# Response regulator (Spirosoma): sequential mutants of an antibody Fv

Target, a response regulator from Spirosoma: MKVPAGSQTIVYIDSDHDDHFLIGTLFNEIAPERPVRYFSSAEPALAYLRQSEQQPFIILCEVMLRGMSGLELRETIQADEQLVKRCIPFIFMSNPVTQHLIEKAFGLTVQGFFEKSASRQQQKQELELIFKYWQTSYHPNRT

Starting design, VH and VL: VH: QVQLVQSGAEVKKPGSSVKVSCKASGGNFRKFAISWVRQAPGQGLEWMGSIALRWDYINYAQKFQGRVTITADESTSTAYMELSSLRSEDTAVYYCARIRHLYFDHWGQGTLVTVSS VL: DIQMTQSPSSVSASVGDRVTITCRASQGIYYQLNWYQQKPGKAPKLLIYAADELESGVPSRFSGSGSGTDFTLTISSLQPEDFATYYCQQMYYLATFGQGTKVEIK

Predicted starting complex, target first:
Amino acid sequence: MKVPAGSQTIVYIDSDHDDHFLIGTLFNEIAPERPVRYFSSAEPALAYLRQSEQQPFIILCEVMLRGMSGLELRETIQADEQLVKRCIPFIFMSNPVTQHLIEKAFGLTVQGFFEKSASRQQQKQELELIFKYWQTSYHPNRT
Amino acid sequence: QVQLVQSGAEVKKPGSSVKVSCKASGGNFRKFAISWVRQAPGQGLEWMGSIALRWDYINYAQKFQGRVTITADESTSTAYMELSSLRSEDTAVYYCARIRHLYFDHWGQGTLVTVSS
Amino acid sequence: DIQMTQSPSSVSASVGDRVTITCRASQGIYYQLNWYQQKPGKAPKLLIYAADELESGVPSRFSGSGSGTDFTLTISSLQPEDFATYYCQQMYYLATFGQGTKVEIK
């Protein structure tokens, strides 16, 4: 399998370990060429982002995490001069979805906010849309 | 605390089928993913297939495609593995295991299935 | 399916020895490689996940390394309770186990 040049890794952050396995089956169908880094909390994910020399393709993050929340993680990234200039797409995938959470997330300039679906097919379609957009669009994280 | 308890040992004739049960307790069974792994006497571990209950998503190892059927019953919190057209080389201990994250974190005690004429 | 090949098939070692077990995948699996320990008559037990992450409660003498196709499990100072069979497992696509490595105390 040929791996495209540039940013390749999916970073998936969710305290629900059952969601790691489930979402992973979709990543294998949609983007089998992309490695995935799974995190159950924000702190290890942040350490990974600070240490990684390769730019991730995308960050998909749950809002409700144990410890530091997804919103607090995004705040931390935005306050870190070295991380923010890497321009990694940061997208929330969450339940519940409220107007308040959406407003807070976009106030932190995230690149999207999507509801987790109970339907595998709907979740697949949502991920396909997200991945197609970022694979196709010109953006600073694409080299 | 998650616990997986399997059905008892079975003796089967060649050409028949066996259905092994795996009852889960502790935790939300609807969110479980369950794998089946067998181990012939003196041999290594062999993955057979998995079911993720939330999406009714099932995968089988290529070797067992067509002979294995994995199902689950939410009302009894029980997963099942049925292996058909049994041969003597199917004699093994059959384990169920829960997938958490990207590994198998809890295992059943194993079920010995002996296939002999 | 992805084939996993372990080496050696068995090793005889003394208490205190350093033991190294290798595992090779038939294609790249990045870091999605687990190690299990199995003692006779028991179900397997997870030792290491994601190539190098030590499971809670596992002694620090166990360590894992590698990425891509080549992976290593190391026991830095073998103890009597480490007499067991060790299996690698990929979880990149479906699941596949290596054939196992039996560690015997001399």

Every structure and every binding outcome below is computed, not measured. Residues are numbered sequentially along each chain.

## 1. VH R100→A + VH L102→T

Both changes fall in CDR-H3. In the starting design, the first incumbent, R100 hydrogen-bonds to and packs against target H17, while L102 packs against target Y38. Annotation for the binder: R100→A + L102→T is predicted to make it bind the target worse. A100 only grazes H17, whereas T102 still rests on Y38. The likely reason is that alanine is too short and nonpolar to replace arginine at H17. The starting design remains the incumbent.

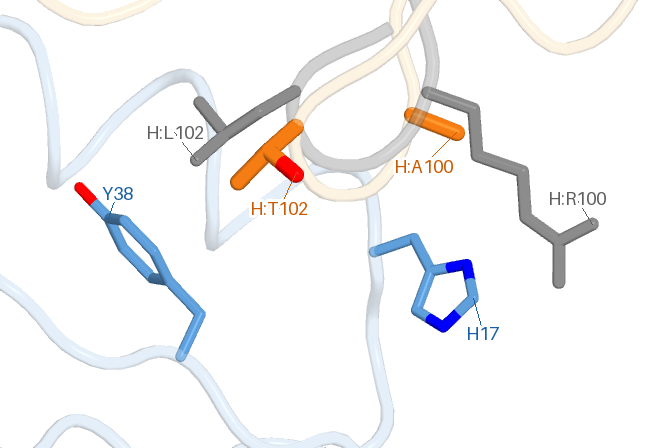
VH R100→A and L102→T near target H17 and Y38, with the old side chains gray, the new ones orange and the target's residues blue. Only one of the repeated predictions is pictured each time, with dashes for its possible hydrogen bonds; some don't hold up in repeat predictions, and the text doesn't count them.

## 2. VH R54→L + VH Y57→E + VL Y92→K

In CDR-H2, R54 forms a salt bridge with target D19 and packs on L22, and Y57 packs on T25 and R120. In CDR-L3, Y92 reaches N28 through its backbone and the backbone of P32 through its side chain. Predicted binding outlook: strongly negative. The mutant has no reliable modelled placement, so its new contacts cannot be read. Leucine cannot form the salt bridge to D19, which may contribute, but the three changes are not separated here. The incumbent stands.

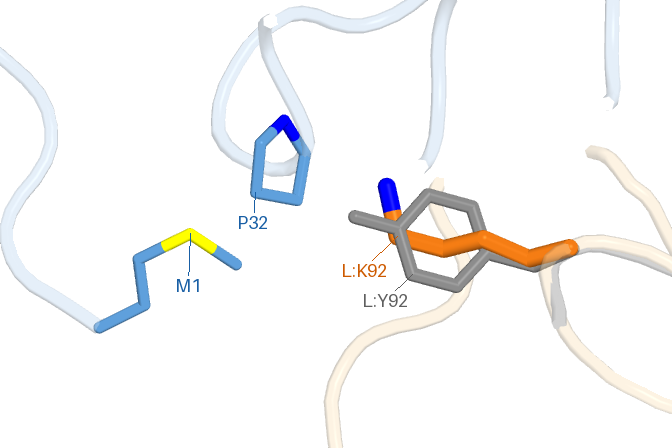
VL Y92→K near target M1 and P32, with the mutant laid onto the earlier design's pose.

## 3. VH R54→K + VH I99→L + VL Y31→F

R54 again bridges to D19 and packs on L22. I99, in CDR-H3, packs on target F21. Y31, in CDR-L1, packs on V36 and R37 and hydrogen-bonds to the backbone of V36. Relative to the incumbent, this mutant is predicted to be a far poorer binder of the target. The model does not settle on a pose. One possible factor is that F31 lacks the hydroxyl Y31 uses to reach V36, though any of the three changes could be responsible. The incumbent is retained.

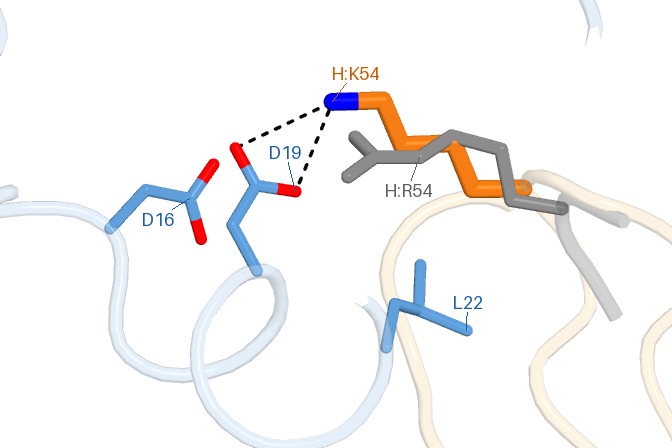
VH R54→K near target D16, D19 and L22.

## 4. VH K31→Y + VL Y31→D + VL Y92→S

K31, in CDR-H1, forms a salt bridge with target D16 and packs on D18. VL Y31 and Y92 hold the V36, R37, N28 and P32 contacts described above. As long as these three changes are included, the binder is predicted to outbind the incumbent. VH Y31 now only brushes D18, and S92 makes marginal contact with F21, but VL D31 forms a salt bridge with R37. Nearby, VL Q32 gains a hydrogen bond to the backbone of V36. A plausible reason is that aspartate's negative charge suits R37, although the changes are untested singly. All three carry forward into the new incumbent.

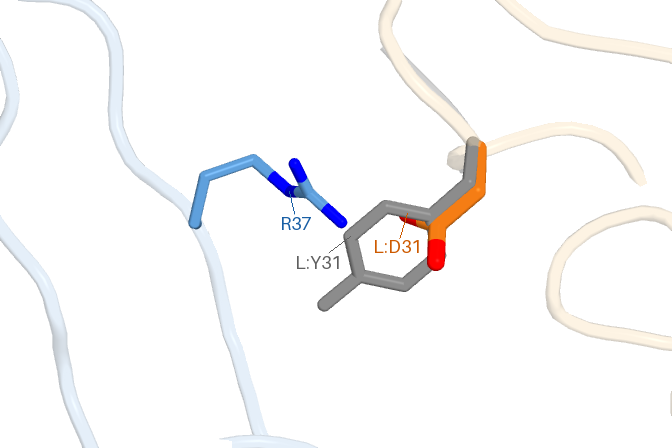
VL Y31→D near target R37, with the old binder laid onto the new pose.

## 5. VH H101→F + VL S92→K

H101, in CDR-H3, shares a backbone-to-backbone hydrogen bond with target H17, packs on H17 and H20, and hydrogen-bonds to H20. S92 has only slight contact with F21. Next to the incumbent, this mutant is predicted to bind the target better. F101 packs on S15, H17, H20 and S40, and its backbone bonds to both H17 and F21. K92 hydrogen-bonds to N28 through backbone and side chain alike. The larger nonpolar ring probably fills more of the surface around H17 and H20, though K92 may share the benefit. Both changes carry forward.

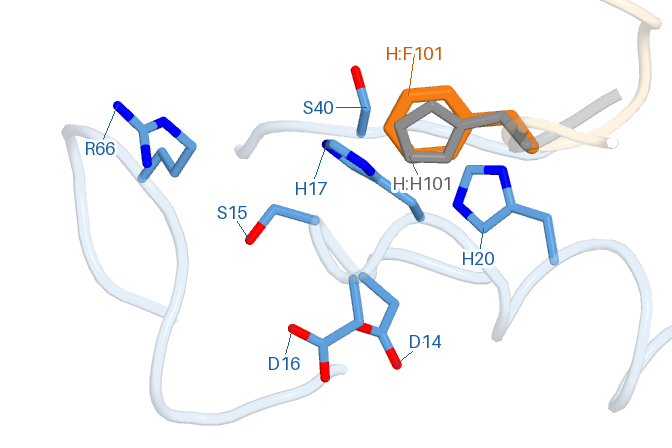
VH H101→F near target D14, S15, D16, H17, H20, S40 and R66.

## 6. VH Y57→E + VH R100→A + VH F101→H

In the incumbent, Y57 packs on target F21, L22 and T25, R100 packs on H17, and F101 makes the broad contacts just described. The deal with this mutant is that it is predicted to bind the target far worse. No dependable pose emerges. A charged glutamate is a poor chemical match for the nonpolar side chains of F21 and L22, which may be part of the cause. The incumbent is unchanged.

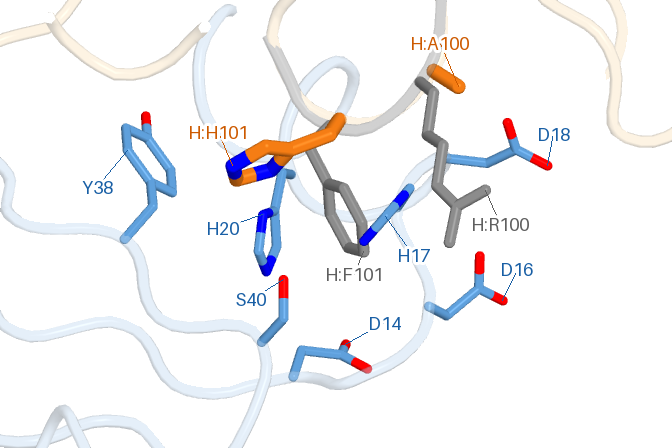
VH F101→H and R100→A near target D14, D16, H17, D18, H20, Y38 and S40.

## 7. VH A52→I + VH Y57→E

Both positions lie in CDR-H2. A52 has little contact with target L22, while Y57 packs on F21, L22 and T25. Annotation for the binder: A52→I + Y57→E is predicted to make it bind the target far worse. I52 packs on F21 and E57 forms a salt bridge with R120, yet R54 loses its salt bridges with D18 and D19. The new bridge apparently does not compensate for the lost tyrosine packing and the disturbed arginine. The incumbent holds.

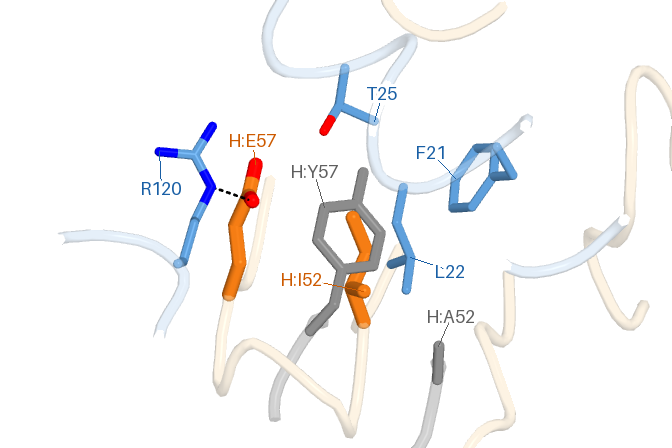
VH Y57→E and A52→I near target F21, L22, T25 and R120.

## 8. VH Y31→F + VH R54→G + VH Y57→N

Y31 sits at the edge of target D18. R54 packs on D18 and L22 and bridges to both D18 and D19, and Y57 covers F21, L22 and T25. Predicted binding outlook: strongly negative. The modelled complex is too uncertain to show replacement contacts. Glycine has no side chain with which to answer the two aspartates, a likely but unisolated cost. The incumbent stays in place.

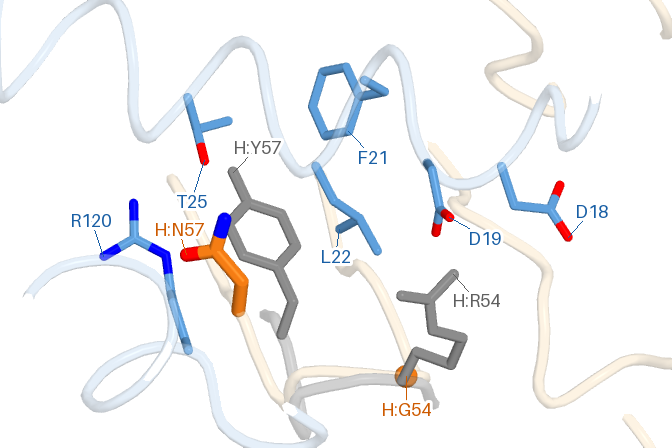
VH Y57→N and R54→G near target D18, D19, F21, L22, T25 and R120.

## 9. VH A52→N + VH R98→F + VL Y93→W

A52 lightly touches target L22, R98 of CDR-H3 lightly touches H17, and Y93 of CDR-L3 packs on N28. Relative to the incumbent, this mutant is predicted to be a poorer binder of the target. N52 packs on L22, F98 on H17, and W93 on both T25 and N28. Elsewhere, R54 loses its packing on L22 and W55 its packing on S119. The contacts do not clearly explain the result, since each new side chain touches the target at least as much as the old one. The incumbent is kept.

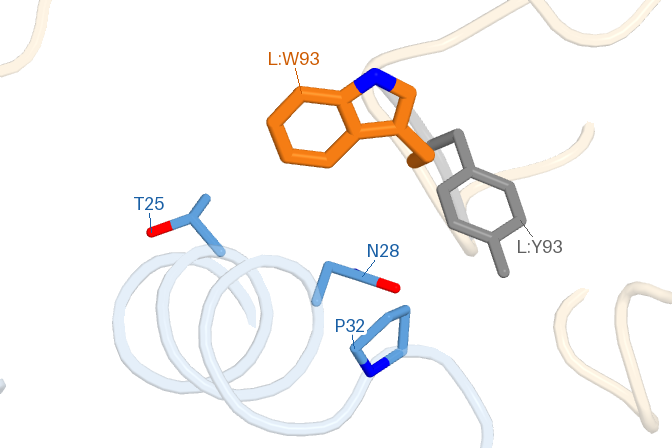
VL Y93→W near target T25, N28 and P32.

## 10. VH Y31→K + VH F101→H + VL D31→Y

This mutant restores three residues of the starting design. In the incumbent, VH Y31 and VL D31 have only slight contact with target D18 and R37, while F101 packs on S15, H17, H20 and S40. As long as these changes are included, the binder is predicted to underperform the incumbent. K31 regains its salt bridge with D16 and VL Y31 packs on R37, but H101 loses S15 and S40, and R54 loses its bridge to D18. Histidine's smaller, more polar ring may be the weaker fit at position 101. Nothing carries forward.

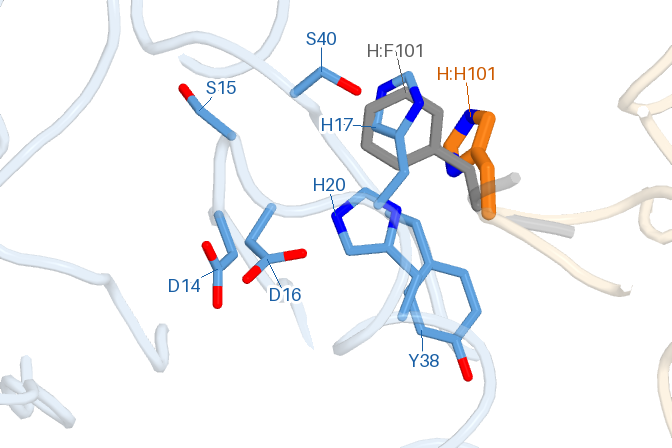
VH F101→H near target D14, S15, D16, H17, H20, Y38 and S40.

## 11. VH Y31→V + VH R98→N + VL Y30→R

Y31 and R98 contribute only slight contacts, with target D18 and H17 respectively. VL Y30, in CDR-L1, packs on P35. Next to the incumbent, this mutant is predicted to bind the target far worse. Its pose is not resolved with confidence. Exchanging an aromatic ring for a charged chain beside P35 may hurt, but the contacts cannot confirm it. The incumbent remains.

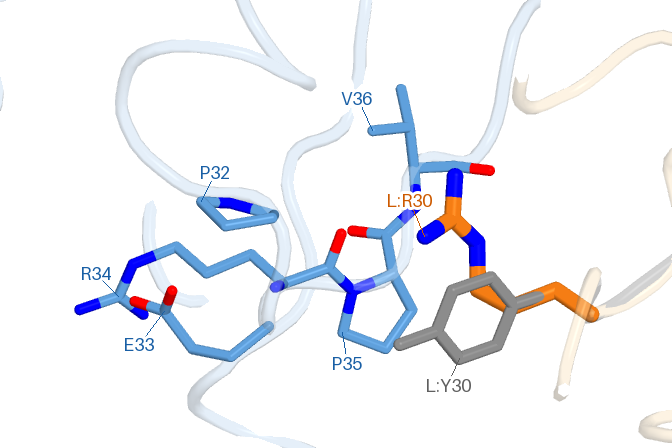
VL Y30→R near target P32, E33, R34, P35 and V36, with the mutant laid onto the earlier design's pose.

## 12. VH F101→H + VL Y30→L

F101 has its broad contacts around target H17 and H20, and Y30 packs on P35. The deal with this mutant is that it is predicted to bind the target worse. L30 still packs on P35. H101 keeps the backbone bond to H17 and adds Y38, but gives up packing on S15, H17 and S40, and R54 loses its bridge to D18. The reduced packing at 101 is the likelier cause, though leucine's part is not isolated. The incumbent persists.

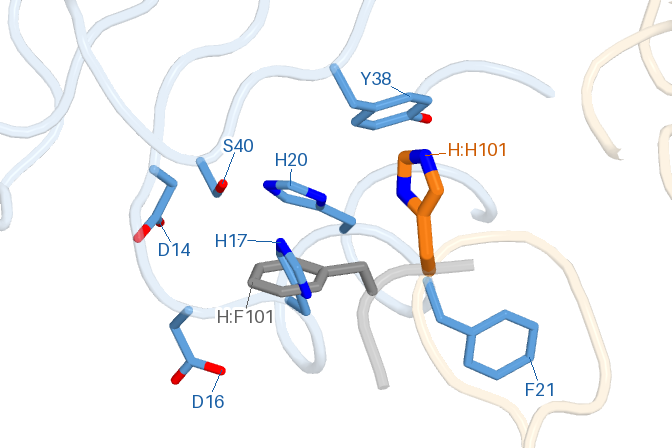
VH F101→H near target D14, D16, H17, H20, F21, Y38 and S40.

## 13. VH Y31→H + VH R54→Y + VH L102→F

Y31 skirts target D18, R54 bridges to D18 and D19 while packing on L22, and L102 packs on H20 and Y38. Annotation for the binder: these changes are predicted to make it bind the target worse. H31 adds nothing notable, Y54 packs on L22 and A118, and F102 packs on F21 and Y38. Y57 gains hydrogen bonds to E29 and R120 but leaves F21 and L22. Tyrosine's lack of positive charge beside the two aspartates probably matters. The incumbent is not replaced.

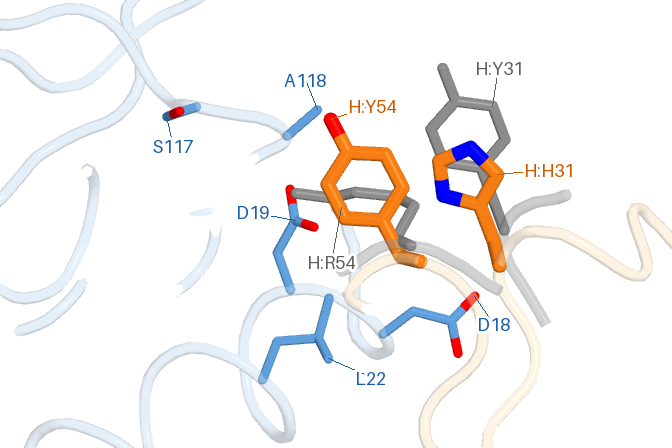
VH R54→Y and Y31→H near target D18, D19, L22, S117 and A118.

## 14. VH A52→K + VH L102→I + VL D31→L

A52 and VL D31 contact target L22 and R37 only lightly, while L102 packs on H20 and Y38. Predicted binding outlook: strongly negative. The modelled placement is unreliable. Leucine removes the negative charge facing R37, a possible contributor among three untested alone. The incumbent continues.

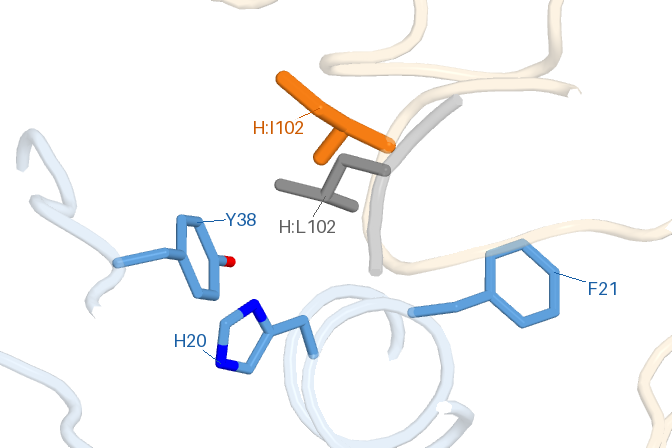
VH L102→I near target H20, F21 and Y38, with the mutant laid onto the earlier design's pose.

## 15. VH Y57→E + VH R100→A

Y57 packs on target F21, L22 and T25, and R100 packs on H17. Relative to the incumbent, this mutant is predicted to be a far poorer binder of the target. Again the pose is not credible enough to read. Because F101 is intact here, the similar loss in mutant 6 does not require F101→H; the loss of tyrosine's packing is a likely factor. The incumbent stands.

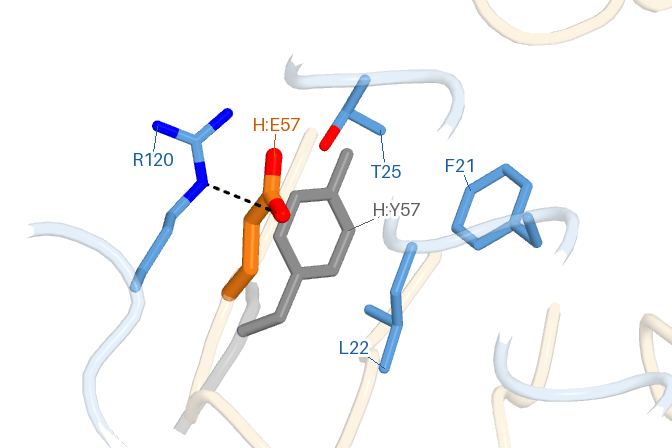
VH Y57→E near target F21, L22, T25 and R120.

## 16. VH W55→A + VL Y93→S

W55, in CDR-H2, packs on target L22, I23, L26, A118, S119, R120 and Q123 and hydrogen-bonds to the backbone of S117. Y93 packs on N28. As long as both changes are included, the binder is predicted to underperform the incumbent by a wide margin. A55 keeps only L22, and S93 hardly meets N28. Alanine is probably far too small to cover the surface tryptophan occupies. The incumbent is retained.

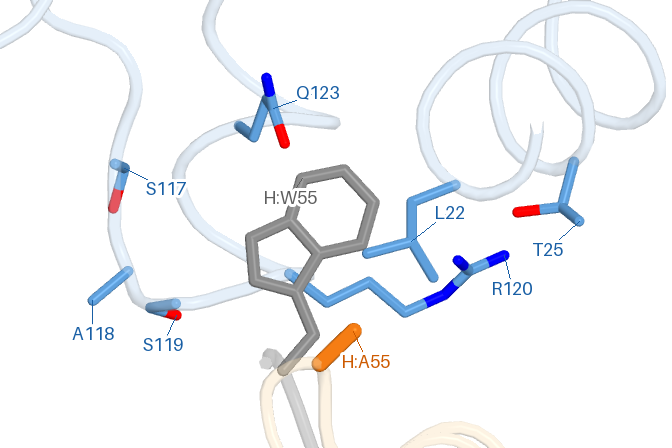
VH W55→A near target L22, T25, S117, A118, S119, R120 and Q123.

## 17. VH R54→L + VH Y57→E

R54 bridges to target D18 and D19, and Y57 packs on F21, L22 and T25. Next to the incumbent, this mutant is predicted to bind the target far worse. No firm pose supports a contact reading. The pair fails here without the tyrosine-to-lysine change of mutant 2, so that change is not needed for the loss; removing positive charge near the aspartates is a plausible part of it. The incumbent is unchanged.

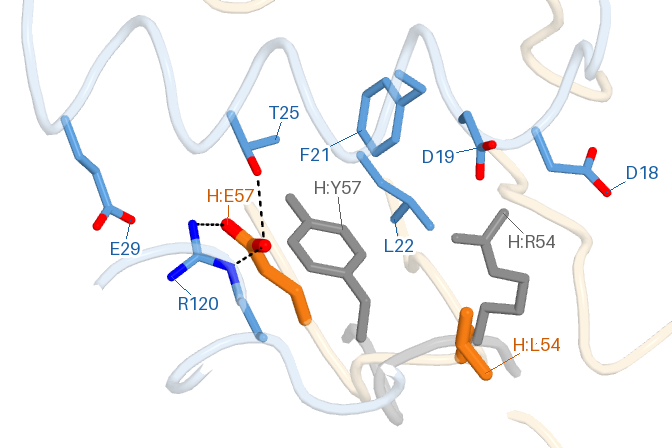
VH Y57→E and R54→L near target D18, D19, F21, L22, T25, E29 and R120.

## The best design

The best design overall is the mutant from section 5, carrying VH K31→Y + H101→F and VL Y31→D + Y92→K. It is predicted to bind far better than the starting design, and its modelled interface is held with moderate confidence.

Final design, VH and VL: VH: QVQLVQSGAEVKKPGSSVKVSCKASGGNFRYFAISWVRQAPGQGLEWMGSIALRWDYINYAQKFQGRVTITADESTSTAYMELSSLRSEDTAVYYCARIRFLYFDHWGQGTLVTVSS VL: DIQMTQSPSSVSASVGDRVTITCRASQGIYDQLNWYQQKPGKAPKLLIYAADELESGVPSRFSGSGSGTDFTLTISSLQPEDFATYYCQQMKYLATFGQGTKVEIK

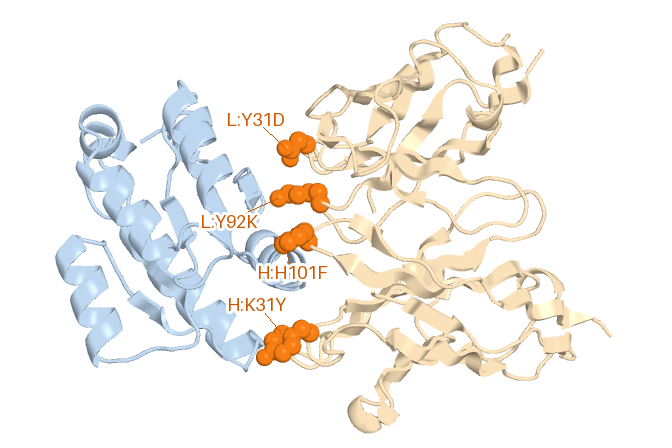
The whole final complex, with the target pale blue, the binder pale orange and the side chains that differ from the start shown as orange spheres.

## What this target wants from a binder

The predictions favor a VH-centred interface. At VH 55 they favor a large aromatic side chain: tryptophan spans L22, L26 and the S117–Q123 region, and alanine, tried alongside one other change, fares far worse. At VH 57 they favor tyrosine against F21, L22 and T25. Glutamate and asparagine there always accompany large losses, even when glutamate gains a bridge to R120, though neither is tested alone.

At VH 54, arginine suits the acidic pair D18 and D19. Leucine, lysine, glycine and tyrosine all appear in losing mutants, so positive charge alone may not suffice. At VH 101, phenylalanine is favored over histidine near H17 and H20, since each return to histidine loses, always in company. R100 is best kept beside H17, with the same reservation.

On VL, aspartate at 31 near R37 and lysine at 92 near N28 belong to the best design, but their separate contributions are unknown. Tyrosine at VL 30 is worth keeping beside P35. At VH 31, regaining the salt bridge with D16 does not rescue a mutant that also alters other positions.

The predictions advise against acidic or small polar residues at VH 57, loss of arginine at VH 54, and shrinking VH 55. They also caution against judging a mutant by one new contact while its neighbours lose theirs.